# Editing a minibinder against an MGMT family protein

The target is an MGMT family protein from Betaproteobacteria: MHMLADEVVAIAPEREKFFGCSGRMLLPCPSTVAAVVKEIPSGKVATLELLRSELARRAEVEAVCPFQTKQALRAIAEQTDAVPLWRLVKRSGELLKYLPGGSARQSSLLGKEKVAVEQTATGERVKNLKAHLVSFEVSAS

The starting minibinder has 90 residues: SLAYGPNILAMKIGDGEYMVEFEVIKGDKVKQVLRDYDDPDEVKASKEININDLEAIKEFLKKEVGIDLKEKELEKIRDDVKEFIKKLNQ

The target site combines nonpolar side chains, including Phe18, Pro66 and Phe67, with the basic Arg15, Lys17, Arg52, Lys70, Lys90 and Arg91. The binder meets it mainly through strands and loops. Each design edits the parent sequence, meaning the best binder so far. All structures and binding outcomes here come from computation, not measurement.

## 1. Positions 16 and 38

The edits are glycine 16 to aspartate and aspartate 38 to isoleucine. Gly16 grazes target Arg91, while Asp38 forms a salt bridge with target Arg52 and hydrogen bonds with Arg91 and Tyr98. Predicted binding is far weaker, and no reliable pose emerges. Isoleucine cannot replace the carboxylate's polar contacts, a likely cost, though Asp16 may contribute.

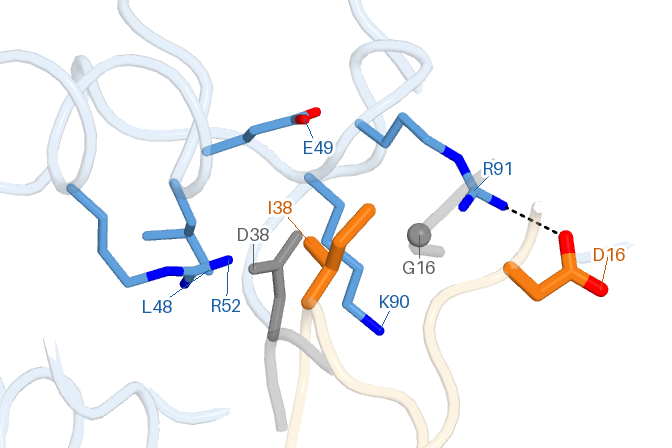
Aspartate 38 to isoleucine and glycine 16 to aspartate, with old side chains gray, new ones orange, and target residues including Arg52 and Arg91 blue. Throughout, dashed lines are the polar contacts of just the one model drawn; the description keeps to bonds found in a majority of the models.

## 2. Positions 37 and 40

Tyrosine 37 to glutamate and proline 40 to asparagine alter one loop. Tyr37 rests against target Phe18, Arg52 and Pro66, and Pro40 against target Pro66, Phe67 and Lys70. The design is a far poorer predicted binder, with uncertain placement. Polar replacements probably cover this largely nonpolar patch less well than the rings.

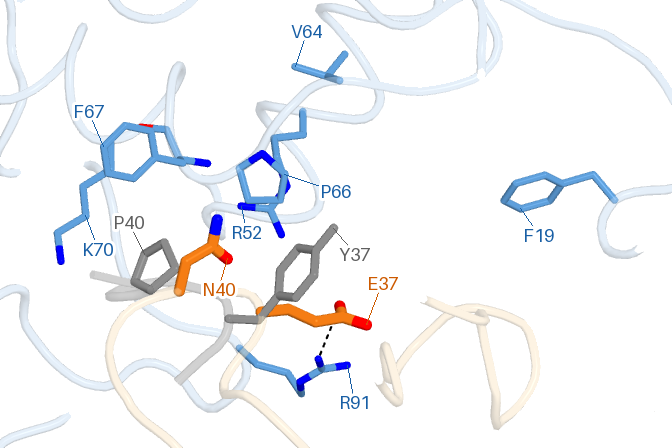
Tyrosine 37 to glutamate and proline 40 to asparagine, near target Arg52, Pro66 and Phe67.

## 3. Positions 16 and 19

Glycine 16 to glutamine, beside target Arg91, accompanies methionine 19 to tryptophan. Met19 touches target Phe18 and Phe67. The pair is computed to be strongly unfavorable, leaving no dependable pose. The bulky indole may not fit against the two phenylalanines.

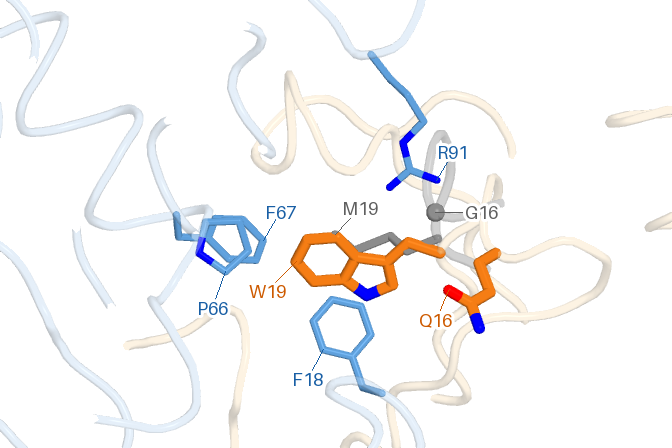
Methionine 19 to tryptophan and glycine 16 to glutamine, near target Phe18, Phe67 and Arg91.

## 4. Positions 16 and 19

Glycine 16 to glutamine now comes with methionine 19 to alanine, shortening the side chain that meets target Phe18 and Phe67. Predicted binding is stronger, and this becomes the parent sequence.

Ala19 still touches target Phe18, and binder Ala10 gains backbone hydrogen bonds with target Glu14 and Phe18. Only position 19 differs from design 3, so alanine is clearly preferred to tryptophan, perhaps because it lets the backbones approach.

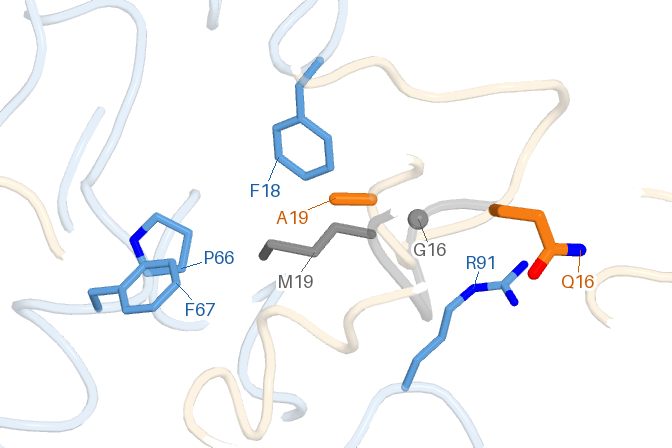
Methionine 19 to alanine and glycine 16 to glutamine, near target Phe18, Phe67 and Arg91.

## 5. Positions 4, 5 and 43

This design combines tyrosine 4 to phenylalanine, glycine 5 to alanine and valine 43 to proline. Tyr4 and the Gly5 backbone hydrogen-bond to target Arg15, Tyr4 also meets target Phe67, and Val43 has no lasting contact. It is a much poorer predicted binder, without a settled pose. The lost hydroxyl or altered loop geometry could be responsible.

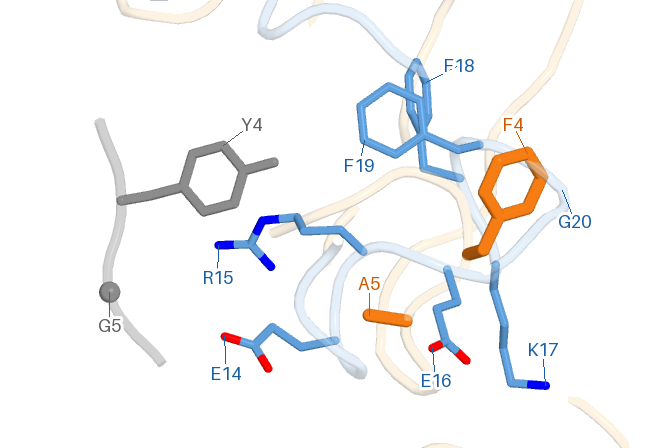
Tyrosine 4 to phenylalanine and glycine 5 to alanine, overlaid on the parent pose near target Arg15.

## 6. Positions 12, 35 and 80

The edits are lysine 12 to tyrosine, arginine 35 to valine and aspartate 80 to glutamate. Lys12 contacts target Lys17 and Phe18, Arg35 skims target Phe67, and Asp80 pairs with target Lys17. Together they are computed to be highly unfavorable. With no trustworthy pose, the cause is unresolved.

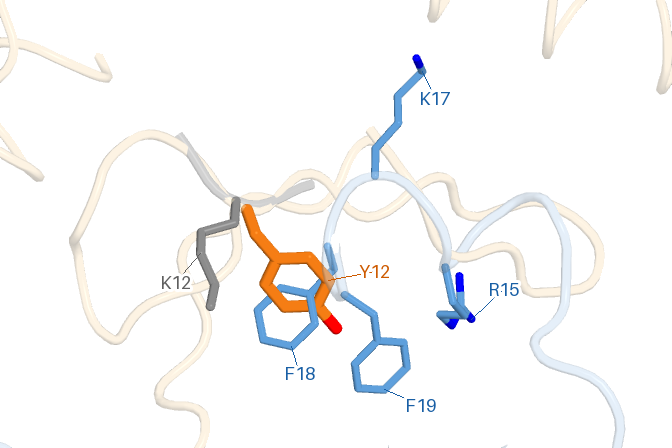
Lysine 12 to tyrosine, overlaid on the parent pose near target Lys17 and Phe18.

## 7. Positions 11 and 38

Methionine 11 to phenylalanine changes a contact with target Lys17, and aspartate 38 to leucine replaces the partner of target Arg52. Predicted binding is much weaker. The binder shifts, with Phe11 only brushing target Phe18 and Leu38 scarcely reaching target Arg52 and Pro66. As in design 1, losing the aspartate plausibly removes an anchor.

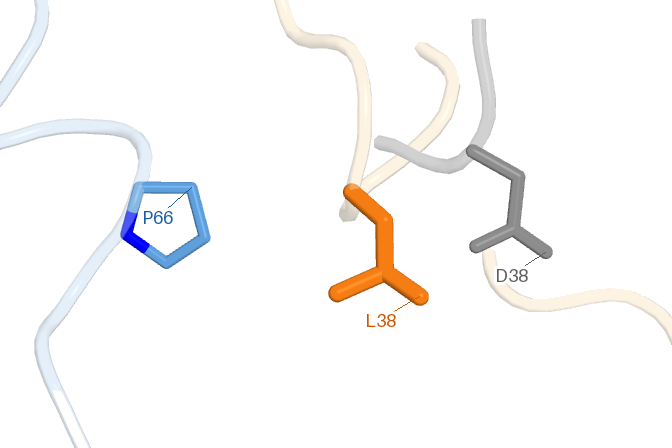
Aspartate 38 to leucine near target Pro66, with the old binder overlaid on the new pose.

## 8. Positions 5 and 19

Glycine 5 to alanine joins alanine 19 to methionine, at contacts with target Arg15 and Phe18 respectively. The combination is computed to be very unfavorable, and the binder cannot be placed reliably. Both edits add bulk where close backbone approach may matter.

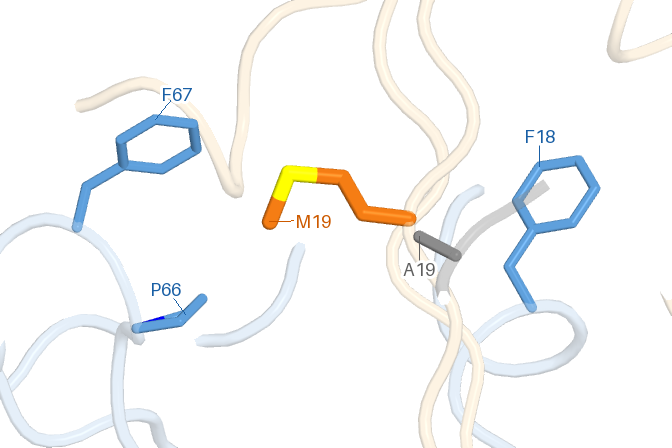
Alanine 19 to methionine, near target Phe18, Pro66 and Phe67.

## 9. Positions 4, 35 and 37

Here the edits are tyrosine 4 to valine, arginine 35 to tyrosine and tyrosine 37 to glutamate. All three old residues reach target Phe67, Arg35 only marginally; Tyr4 also meets target Arg15, and Tyr37 target Phe18 and Pro66. A far poorer predicted binder results, with no clear pose. Removing two aromatic contacts is a plausible cause.

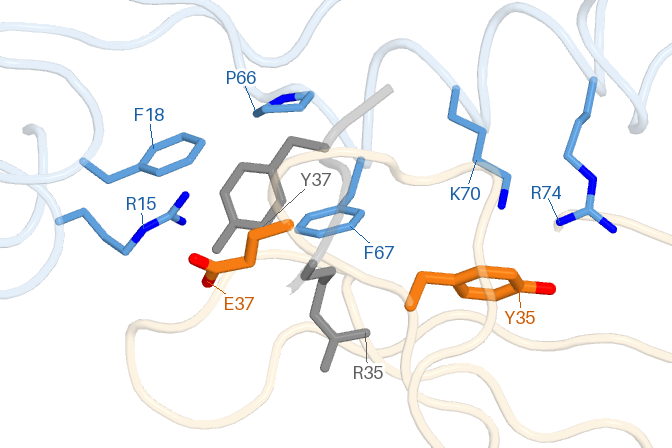
Tyrosine 37 to glutamate and arginine 35 to tyrosine, near target Phe18, Pro66 and Phe67.

## 10. Positions 19, 36 and 84

Alanine 19 to leucine, aspartate 36 to tryptophan and phenylalanine 84 to proline alter contacts with target Phe18, Lys90 and Glu14 respectively. Predicted binding is far weaker, and the pose is indeterminate. Crowding by leucine, a lost salt bridge and a proline within a helix could each contribute.

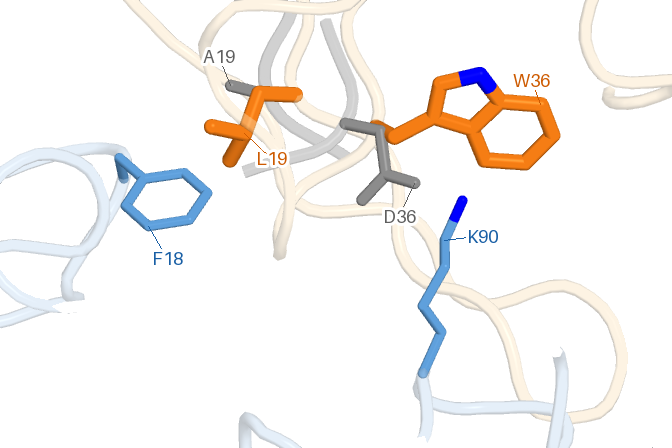
Alanine 19 to leucine and aspartate 36 to tryptophan, overlaid on the parent pose near target Phe18 and Lys90.

## 11. Positions 3, 17 and 38

This design takes alanine 3 to aspartate, glutamate 17 to histidine and aspartate 38 to threonine. The old residues' target partners include Phe67, Arg91 and Arg52 respectively. It is computed to be strongly unfavorable, with no convincing placement. Threonine is polar but cannot form a salt bridge, and Asp3 may bring unwelcome charge to an aromatic surface.

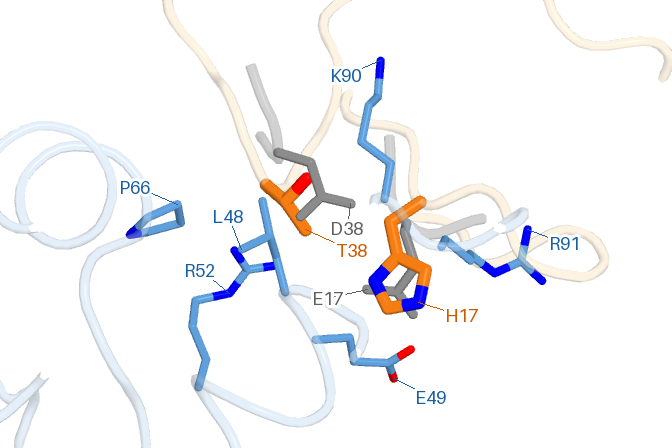
Aspartate 38 to threonine and glutamate 17 to histidine, overlaid on the parent pose near target Arg52 and Arg91.

## 12. Positions 4, 16 and 43

The edits are tyrosine 4 to phenylalanine, glutamine 16 to glycine and valine 43 to proline. Tyr4 contacts target Arg15 and Phe67, Gln16 grazes target Arg91, and Val43 has no persistent partner. The design is a better predicted binder and becomes the parent sequence.

Phe4 lies against target Arg15, Phe18 and Phe67, and binder Lys12 gains contacts with target Phe19. Pro43 makes no stable contact. Better aromatic packing may explain the gain, although no edit is isolated. Design 5 shares Phe4 and Pro43, so its loss points toward Ala5, with the caveat that position 16 also differs.

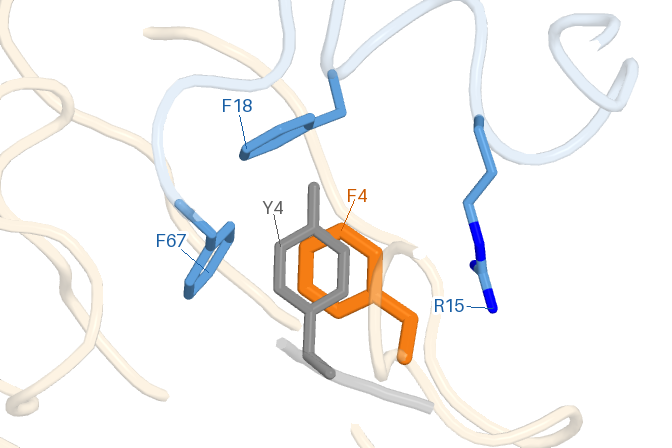
Tyrosine 4 to phenylalanine, near target Arg15, Phe18 and Phe67.

## 13. Positions 5, 15 and 35

Glycine 5 to histidine, aspartate 15 to glutamine and arginine 35 to lysine come together. The Gly5 and Asp15 backbones bond to target Arg15 and Arg91 respectively, while Arg35 skims target Phe67. Predicted binding is weaker. Gln15 keeps its backbone bond, but His5 does not, and binder Phe4 leaves target Phe67. This again suggests that the loop prefers glycine.

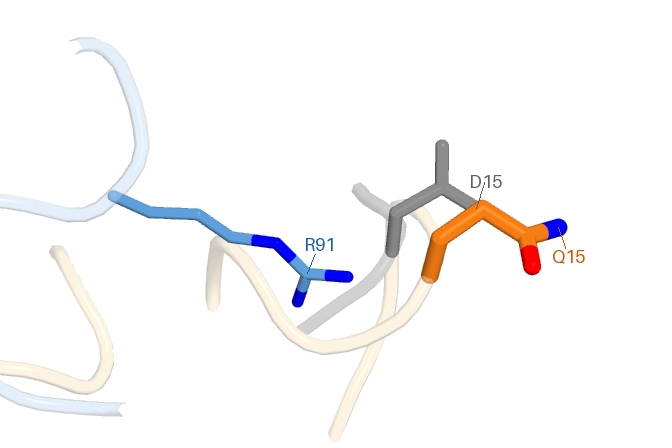
Aspartate 15 to glutamine, beside target Arg91.

## 14. Positions 10, 19 and 80

The edits are alanine 10 to proline, alanine 19 to arginine and aspartate 80 to glutamate. Both alanines touch target Phe18, Ala10 also bonding to its backbone, and Asp80 meets target Lys17. This is a much poorer predicted binder.

Arg19 gains a hydrogen bond to target Phe18 and Glu80 a salt bridge with target Lys17, but Pro10 lacks the backbone bond, and binder Met11 and Lys12 lose contacts. Disturbing that strand apparently outweighs the additions.

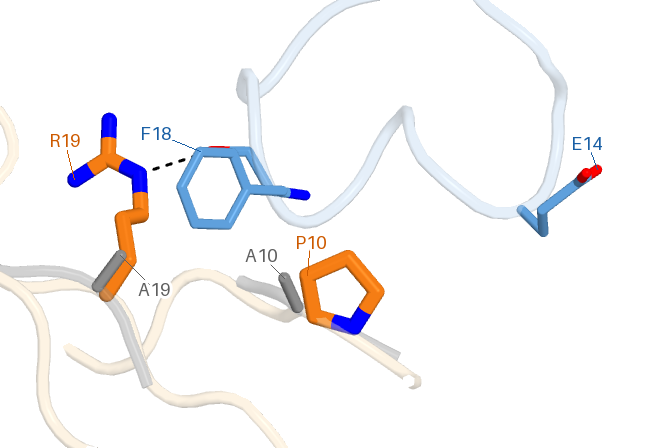
Alanine 10 to proline and alanine 19 to arginine, near target Glu14 and Phe18.

## 15. Positions 9, 36 and 37

Leucine 9 to methionine accompanies aspartate 36 to glutamate and tyrosine 37 to isoleucine. Leu9 brushes target Glu14 and Arg15, Asp36 pairs with target Lys90, and Tyr37 contacts target Phe18, Arg52 and Pro66. The set is computed to be highly unfavorable.

Glu36 preserves the salt bridge, whereas Ile37 loses target Arg52 and a hydrogen bond to the Phe18 backbone. Binder Phe4 and Gly5 also lose contacts. Nonpolar character alone may be insufficient at position 37.

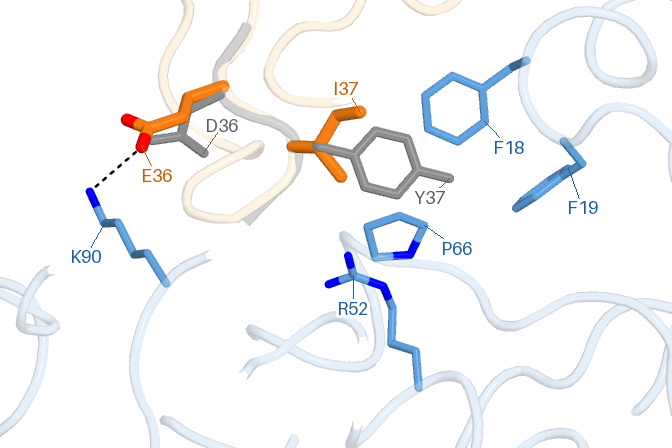
Tyrosine 37 to isoleucine and aspartate 36 to glutamate, near target Phe18, Arg52 and Lys90.

## 16. Positions 2 and 11

Leucine 2 to methionine and methionine 11 to aspartate change residues lying against target Phe67 and Lys17 respectively. Predicted binding is far weaker. Met2 hardly reaches its partner, and although Asp11 still meets target Lys17, binder Ala10 and Lys12 lose hydrogen bonds to the target backbone. An opposite charge seems a poor exchange for that pairing.

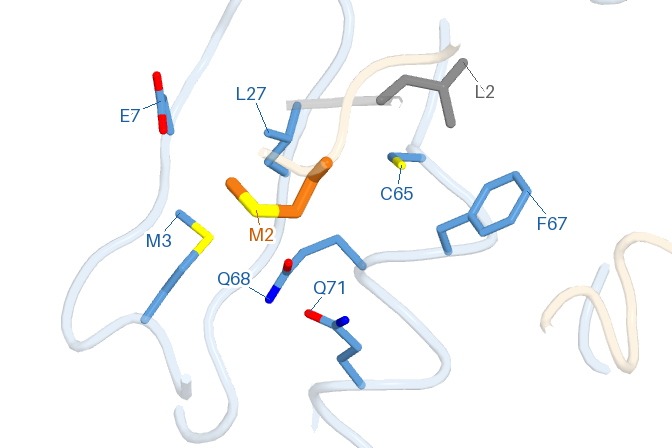
Leucine 2 to methionine, near target Leu27, Cys65 and Phe67.

## What the target wants

Design 12 is the best overall and a far better predicted binder than the start, carrying Phe4, Ala19 and Pro43: SLAFGPNILAMKIGDGEYAVEFEVIKGDKVKQVLRDYDDPDEPKASKEININDLEAIKEFLKKEVGIDLKEKELEKIRDDVKEFIKKLNQ

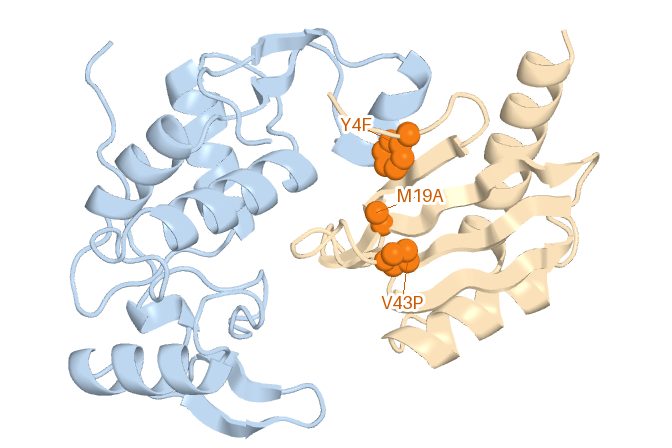
The final complex, with the target pale blue, the binder pale orange and side chains that differ from the start as orange spheres.

The predictions favor rings against the target's Phe18, Pro66 and Phe67 patch, supplied by binder Phe4, Tyr37 and Pro40. They also favor a small residue at binder position 19, glycine at 5, and backbone hydrogen bonds from positions 10 and 12 to target Phe18 and Lys17. Acidic residues complement the target's basic side chains: binder Asp38 pairs with Arg52, binder Asp36 with Lys90, and binder Asp39 and Asp41, neither edited here, with Lys70.

Predicted binding is weaker in designs that enlarge binder position 5 or 19, remove the charge at 38, replace Tyr37, or put proline at 10 or aspartate at 11. Because the edits come in groups, most of these preferences are inferences. Together they favor preserving close backbone fit and aromatic packing over adding an isolated polar contact.